# Editing a minibinder against a bacterial RNA-directed DNA polymerase

A histidine projects from a helix of the target, a bacterial RNA-directed DNA polymerase, offering both a ring to rest against and nitrogens for hydrogen bonding. Nearby lie nonpolar side chains, a proline-bearing loop and the edge of a β-strand.

Target sequence: MSLTTPPSVQKLQKALHDKAKGSPNFRFYALYDKVYREDVMAFAYECCKANRGAAGVDGQTFEDIEEYGVKKWLDELTQELKSRTYRPQPVRRVYIPKPDGKQRPLGVPAIRERVAQTAAVLVLEPIFEADLQPEQYAYRADRSALDAVRHVHKLLNTGHGQIVDADLSGYFDSIPHSDLLKSVARRIVDGAMLHLIKMWLEAPVEETDEKGNKHRSTRNRDEGQGTPQGAPISPLLSNLYMRRFVLGWKKLGHEKRLSAHIVNYADDLVICCRGQAEEALAVMRDIMTKLKLTVNETKTRVCKLPEEKFDFLG

Starting binder, 63 residues: DDILERMEEVLADGNRLLRVQIQLFRDDPDDPFVTLVLRLRYQTPDGEIRTVELSERFRWRRR

Backbone model:
Amino acid sequence: MSLTTPPSVQKLQKALHDKAKGSPNFRFYALYDKVYREDVMAFAYECCKANRGAAGVDGQTFEDIEEYGVKKWLDELTQELKSRTYRPQPVRRVYIPKPDGKQRPLGVPAIRERVAQTAAVLVLEPIFEADLQPEQYAYRADRSALDAVRHVHKLLNTGHGQIVDADLSGYFDSIPHSDLLKSVARRIVDGAMLHLIKMWLEAPVEETDEKGNKHRSTRNRDEGQGTPQGAPISPLLSNLYMRRFVLGWKKLGHEKRLSAHIVNYADDLVICCRGQAEEALAVMRDIMTKLKLTVNETKTRVCKLPEEKFDFLG
Amino acid sequence: DDILERMEEVLADGNRLLRVQIQLFRDDPDDPFVTLVLRLRYQTPDGEIRTVELSERFRWRRR
Repeated sequence: MSLTTPPSVQKLQKALHDKAKGSPNFRFYALYDKVYREDVMAFAYECCKANRGAAGVDGQTFEDIEEYGVKKWLDELTQELKSRTYRPQPVRRVYIPKPDGKQRPLGVPAIRERVAQTAAVLVLEPIFEADLQPEQYAYRADRSALDAVRHVHKLLNTGHGQIVDADLSGYFDSIPHSDLLKSVARRIVDGAMLHLIKMWLEAPVEETDEKGNKHRSTRNRDEGQGTPQGAPISPLLSNLYMRRFVLGWKKLGHEKRLSAHIVNYADDLVICCRGQAEEALAVMRDIMTKLKLTVNETKTRVCKLPEEKFDFLG
Repeated sequence: DDILERMEEVLADGNRLLRVQIQLFRDDPDDPFVTLVLRLRYQTPDGEIRTVELSERFRWRRR
């Protein structure tokens, strides 16, 4: 189901985007009050309801909120944000099977956290959209998986048949908080906004053990890494961090020197090379180490077309 | 370009792409043409998982 952004929210988003695009070094200092605007919060709720998803740690459902009164529920959350008394609940860890028999960890925030995060995304996304790189496709308005495949198709048609098929181990859980927050702070100097994001990054994670007992872990806060895949703000934050790799690749001259072009979709990354794919892989490994990310050496490979095949998007 | 249009048609009407496998192959190494295959796995709005294979031939430029 596709929702239409209300005109008042569209106007806000356009103003933020136009300012960010027209002034590449401008740092936004007054954003927090826009997060709890009635129109932003109401639309964030409708977006969360349309996406549905499992309940978080508090077990609250959209049906519970509808019985309680959506306007009252939103007004209470808004007042907590406005008065700075909002504190996020733990994220519930859920595991989803993967084709290889292993499990993908997801984080399910409570609906209150999902709505607050979605409201923040509505404000932040137009700003960072101005800075995201053309090679990044996932989680972006007016961009699709088809667009990413179209880019790969063009690269294959222009002789880029040596593919680095890169896999990162636990990308969302590996993103270092301090470096991520520096990426946000490049454009955001609103202290309340930065604090809000930090609270979400540091929220405890609740897991269920083999015996069915629930435990809360602060490992993400203690180790200073991770943004839970499944939380509404994590897609934006993951693109911001991947931007470091994509922009660095180009600025350090690797694209031109190696005739090696990135196509990125979320944590999926391919580098399409005319030749020298083994060197491109080595350079990629070096950069990922500097970004404190782990390349999955079992799944990462060079695929030489036309004789081999590779997966993209997944 | 024809294969991309067909992919767009598959993904219309709320179908959600889950995975693409991309393969090029050539039966004869001297054939200037290769076959591009896109194997799509997608989810319909009703939650069904489907697979479709799309292919096209194009001239492979090795120079």

Every structure and binding outcome here comes from computation, not from experiment.

At the start, the binder's first strand pairs with target Phe310 and Phe312, its helix lies against target Leu146, Val149, Arg150 and His153, and its third strand reaches target His153 and Asn157. Each candidate is made from, and compared with, the best design so far, called the reference.

## V20H

V20H, in the binder's first strand, sharply decreases predicted affinity. Val20 forms a backbone hydrogen bond with target Phe312 and touches target Leu313, whereas the histidine candidate cannot be placed reliably on the target. A larger, more polar ring may fit poorly where the strands pair, though there are no new contacts to confirm this. Valine stays.

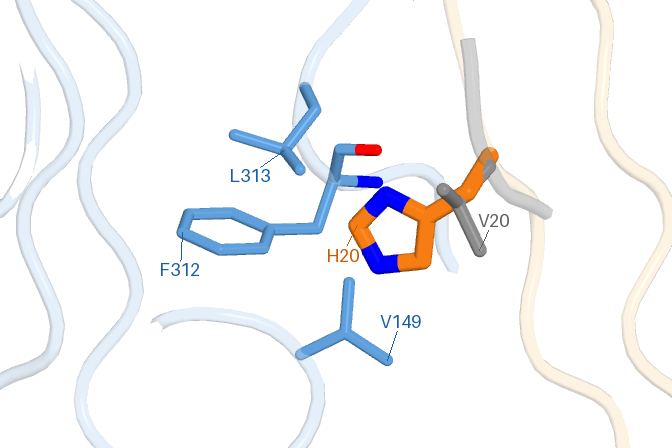
V20H is shown with the old side chain in gray, the new one in orange, and target Val149, Phe312 and Leu313 in blue. Dashes in these pictures mark polar contacts in a single prediction; the text follows the consensus of the predictions, so the two can differ.

## R26I

Predicted binding is improved by R26I. In the loop after the binder's first strand, Arg26 only grazes target Pro306, while isoleucine settles against it. Binder Trp60 also gains contact with target Leu305, although binder Val34 leaves Pro306. A compact hydrocarbon probably suits the nonpolar proline ring better than a long, charged side chain does. This candidate becomes the reference.

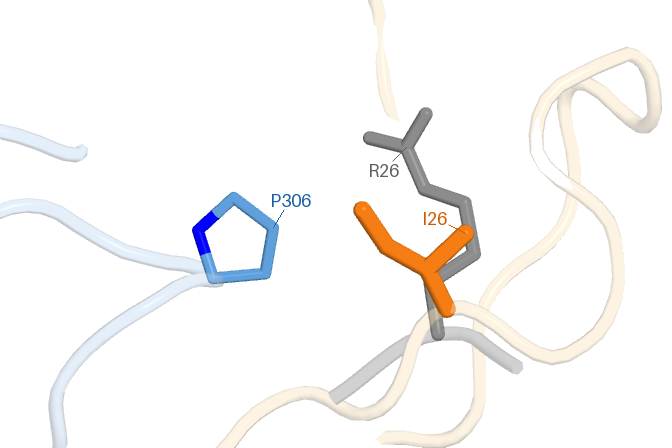
R26I is shown beside target Pro306.

## L24M + F58M

Together, L24M + F58M have a positive predicted effect. On the binder's first strand, Met24 keeps leucine's contacts with target Leu305 and Pro306 and also reaches Leu156. On the third strand, Met58 meets target Leu156 and Asn157, as phenylalanine did. Flexible methionines may mold to this largely nonpolar patch, but neither edit is tested alone. Both are carried forward.

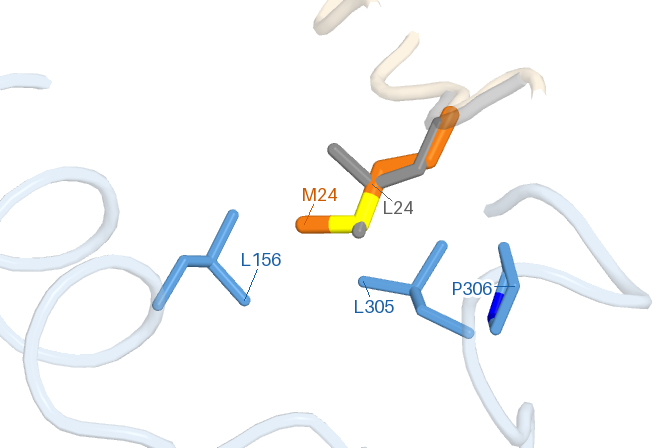
L24M is shown with target Leu156, Leu305 and Pro306.

## L4G

With L4G, predicted binding is reduced. Leu4, on the binder's helix, rests against target Arg150 and His153; glycine offers only a backbone hydrogen bond to Arg150. Binder Ile3 picks up contact with His153, apparently without making up for the missing side chain. Glycine may also loosen the helix. The edit is dropped.

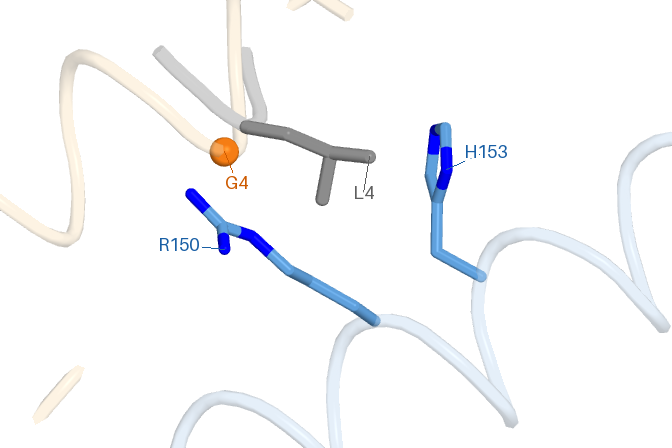
L4G is shown next to target Arg150 and His153.

## L4I

L4I leaves predicted binding essentially unchanged. Like leucine, isoleucine lies against target Arg150 and His153, suggesting that similar nonpolar bulk serves here despite the different branching. The reference keeps Leu4.

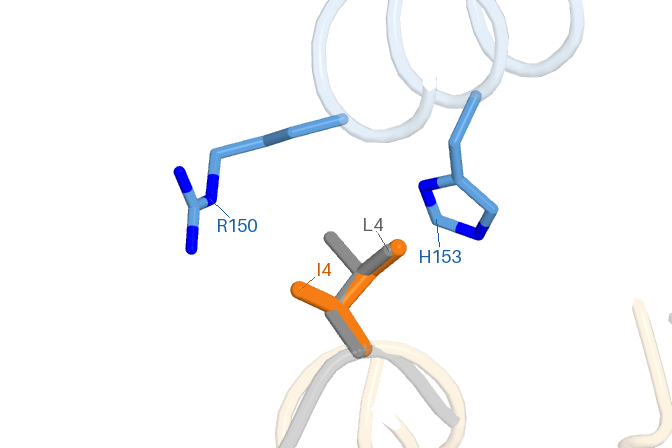
L4I is shown next to target Arg150 and His153.

## R41M

The predicted effect of R41M is neutral. Whether arginine or methionine, this residue on the binder's second strand only brushes target Pro99. Its charge seems to matter little so far toward the rim of the interface, and the edit is not kept.

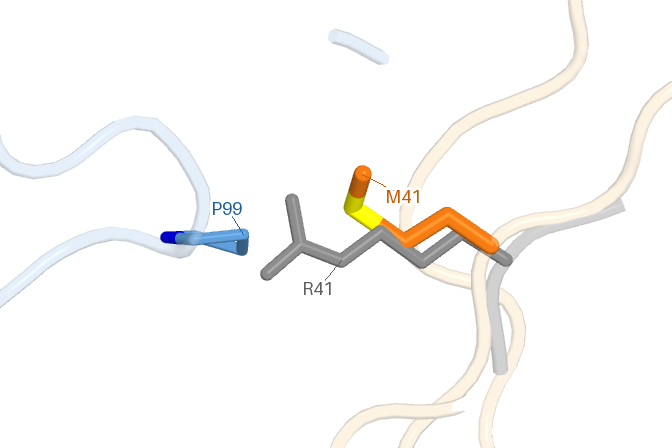
R41M is shown near target Pro99.

## I22D

Predicted affinity decreases steeply with I22D. Ile22, in the binder's first strand, lies against target Phe310 and hydrogen-bonds to it backbone to backbone. With aspartate, no dependable bound arrangement emerges. A likely reason is the cost of burying a charge among nonpolar side chains, compounded by aspartate's low preference for strands. Isoleucine is retained.

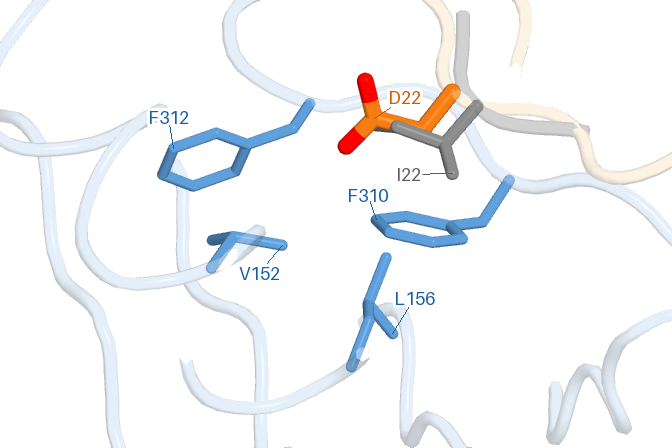
I22D is shown among target Val152, Leu156, Phe310 and Phe312.

## L4S

L4S has a negative predicted effect. Serine hydrogen-bonds to target Arg150 but gives up leucine's packing against that residue and His153. Read alongside glycine and isoleucine, this suggests that binder position 4 needs nonpolar bulk, for which a hydrogen bond is a poor substitute. The reference stands.

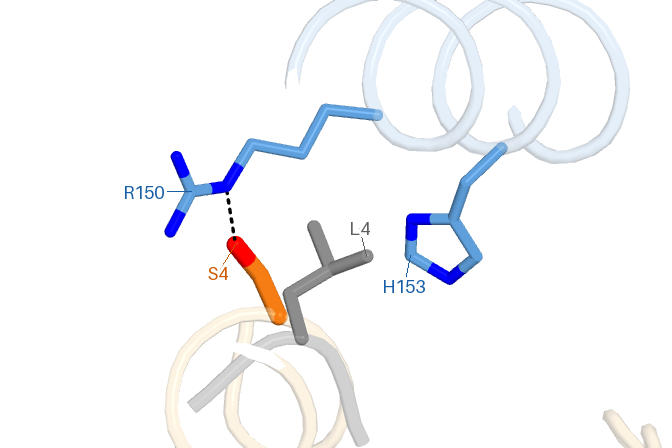
L4S is shown with target Arg150 and His153.

## L38F

Predicted affinity increases with L38F. From the binder's second strand, Leu38 scarcely reaches target Val149, while phenylalanine presses against both Val149 and His153. The larger ring plausibly fills spare room beside the target helix. The gain comes even though binder Val20 loses its packing against target Phe312 and Leu313. Phe38 joins the reference.

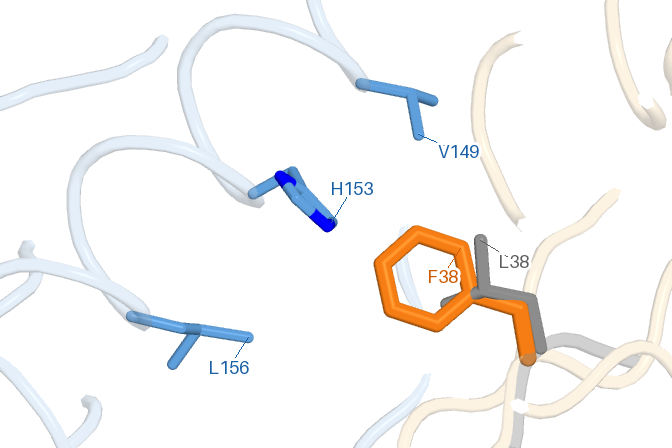
L38F is shown with target Val149, His153 and Leu156.

## E56I

E56I greatly reduces predicted binding. Glu56, on the binder's third strand, hydrogen-bonds to target His153, whereas isoleucine finds no lasting contact with the target. Binder Leu4 also loses touch with His153. The histidine appears to need a polar partner as well as nonpolar neighbors, a role that a hydrocarbon cannot fill. Glutamate stays.

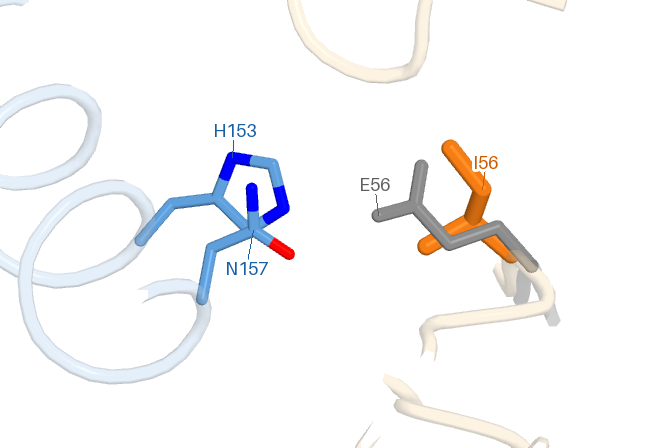
E56I is shown beside target His153 and Asn157.

## L4I + Q23E

Predicted binding is about the same after L4I + Q23E. Binder Ile4 again preserves the contacts with target Arg150 and His153. On the binder's first strand, Glu23 leans on target Lys309 as glutamine did, and the opposite charges form no salt bridge in the model. Neither edit is adopted.

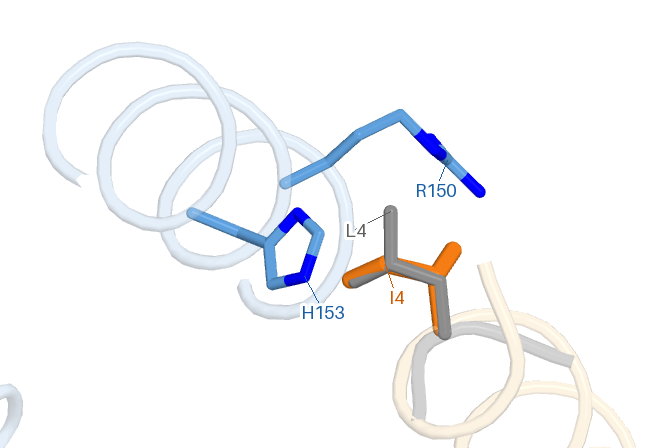
L4I is shown alongside target Arg150 and His153.

## R19S + V52A

R19S + V52A make no clear difference to predicted affinity. Arg19, on the binder's first strand, forms a salt bridge with target Asp311 and touches Gly314; serine merely skims target Phe312, Leu313 and Gly314. Binder position 52, on the third strand, has no persistent target contact before or after.

The salt bridge may be worth little because water competes for its charges, or its loss may be offset as binder Val20 regains packing against target Phe312. The reference remains as it is.

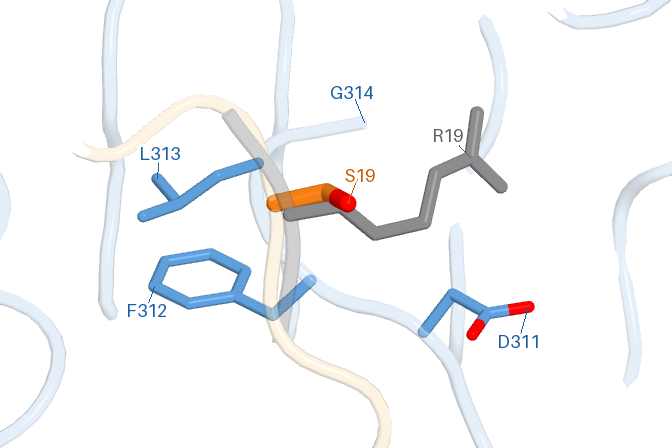
R19S is shown with target Asp311, Phe312, Leu313 and Gly314.

## L11D + Q23Y

For L11D + Q23Y, the predicted effect is negative. On the binder's helix, Asp11 still touches target Leu146, as leucine did, and adds a salt bridge to target Arg150. Binder Tyr23 keeps glutamine's contact with target Lys309. Elsewhere, binder Glu8 and Arg19 lose packing against target Leu146 and Asp311, respectively.

A charge beside Leu146 may cost more than the salt bridge returns, but the tyrosine could also be responsible. Both edits are discarded.

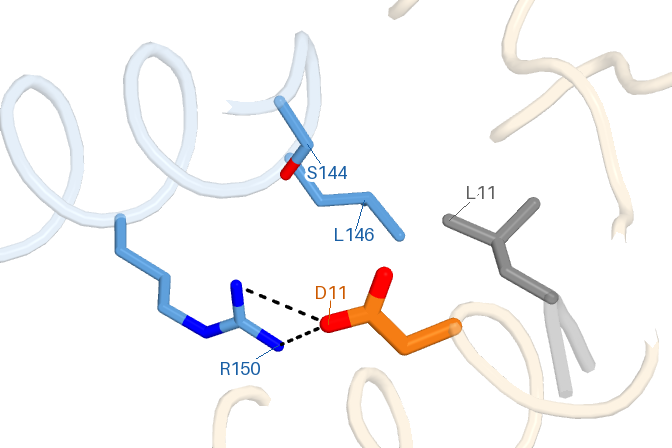
L11D is shown with target Ser144, Leu146 and Arg150.

## M7A + E56Q

M7A + E56Q leave predicted binding roughly unchanged. Met7, on the binder's helix, covers target Leu146 and Val149, while alanine hardly reaches Leu146. Binder Gln56 preserves glutamate's hydrogen bond to target His153. Set against E56I, this suggests that hydrogen bonding matters more than charge at position 56, although the paired edits could mask each other. Neither is carried forward.

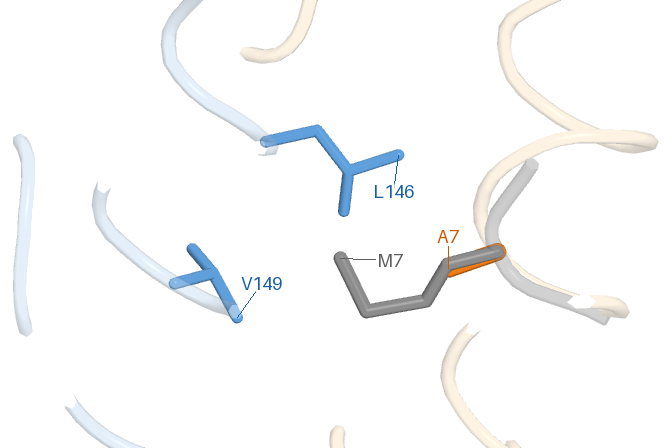
M7A is shown near target Leu146 and Val149.

## The final design: L24M + R26I + L38F + F58M

The best design overall is the reference established by L38F, and its predicted binding is greatly improved over the start.

Final sequence: DDILERMEEVLADGNRLLRVQIQMFIDDPDDPFVTLVFRLRYQTPDGEIRTVELSERMRWRRR

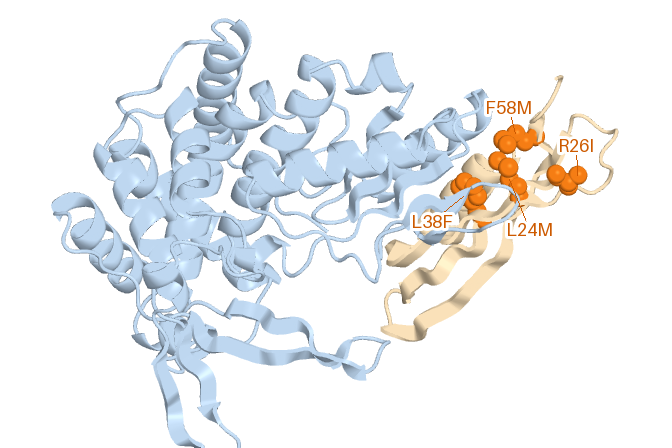
The final complex is shown with the target in pale blue, the binder in pale orange, and side chains that differ from the start as orange spheres.

## What this target wants from a binder

The predictions favor a binder strand paired with target Phe310 and Phe312, carrying nonpolar, β-branched residues such as Val20 and Ile22. Around target His153, they favor a bulky aliphatic side chain at binder position 4, an aromatic ring at 38 and a hydrogen-bonding partner at 56. Toward target Leu156, Leu305 and Pro306, they favor nonpolar coverage from binder Ile26 and the Met24 and Met58 pair.

Binder positions 7, 19, 23, 41 and 52 appear more permissive, though most of that evidence comes from paired edits. The predictions argue most strongly against histidine at 20, aspartate at 22 and isoleucine at 56. They also disfavor glycine or serine at 4, and Asp11 combined with Tyr23. On this surface, the models favor keeping the strand pairing and the hydrogen bond to His153 intact while extending nonpolar contact around them.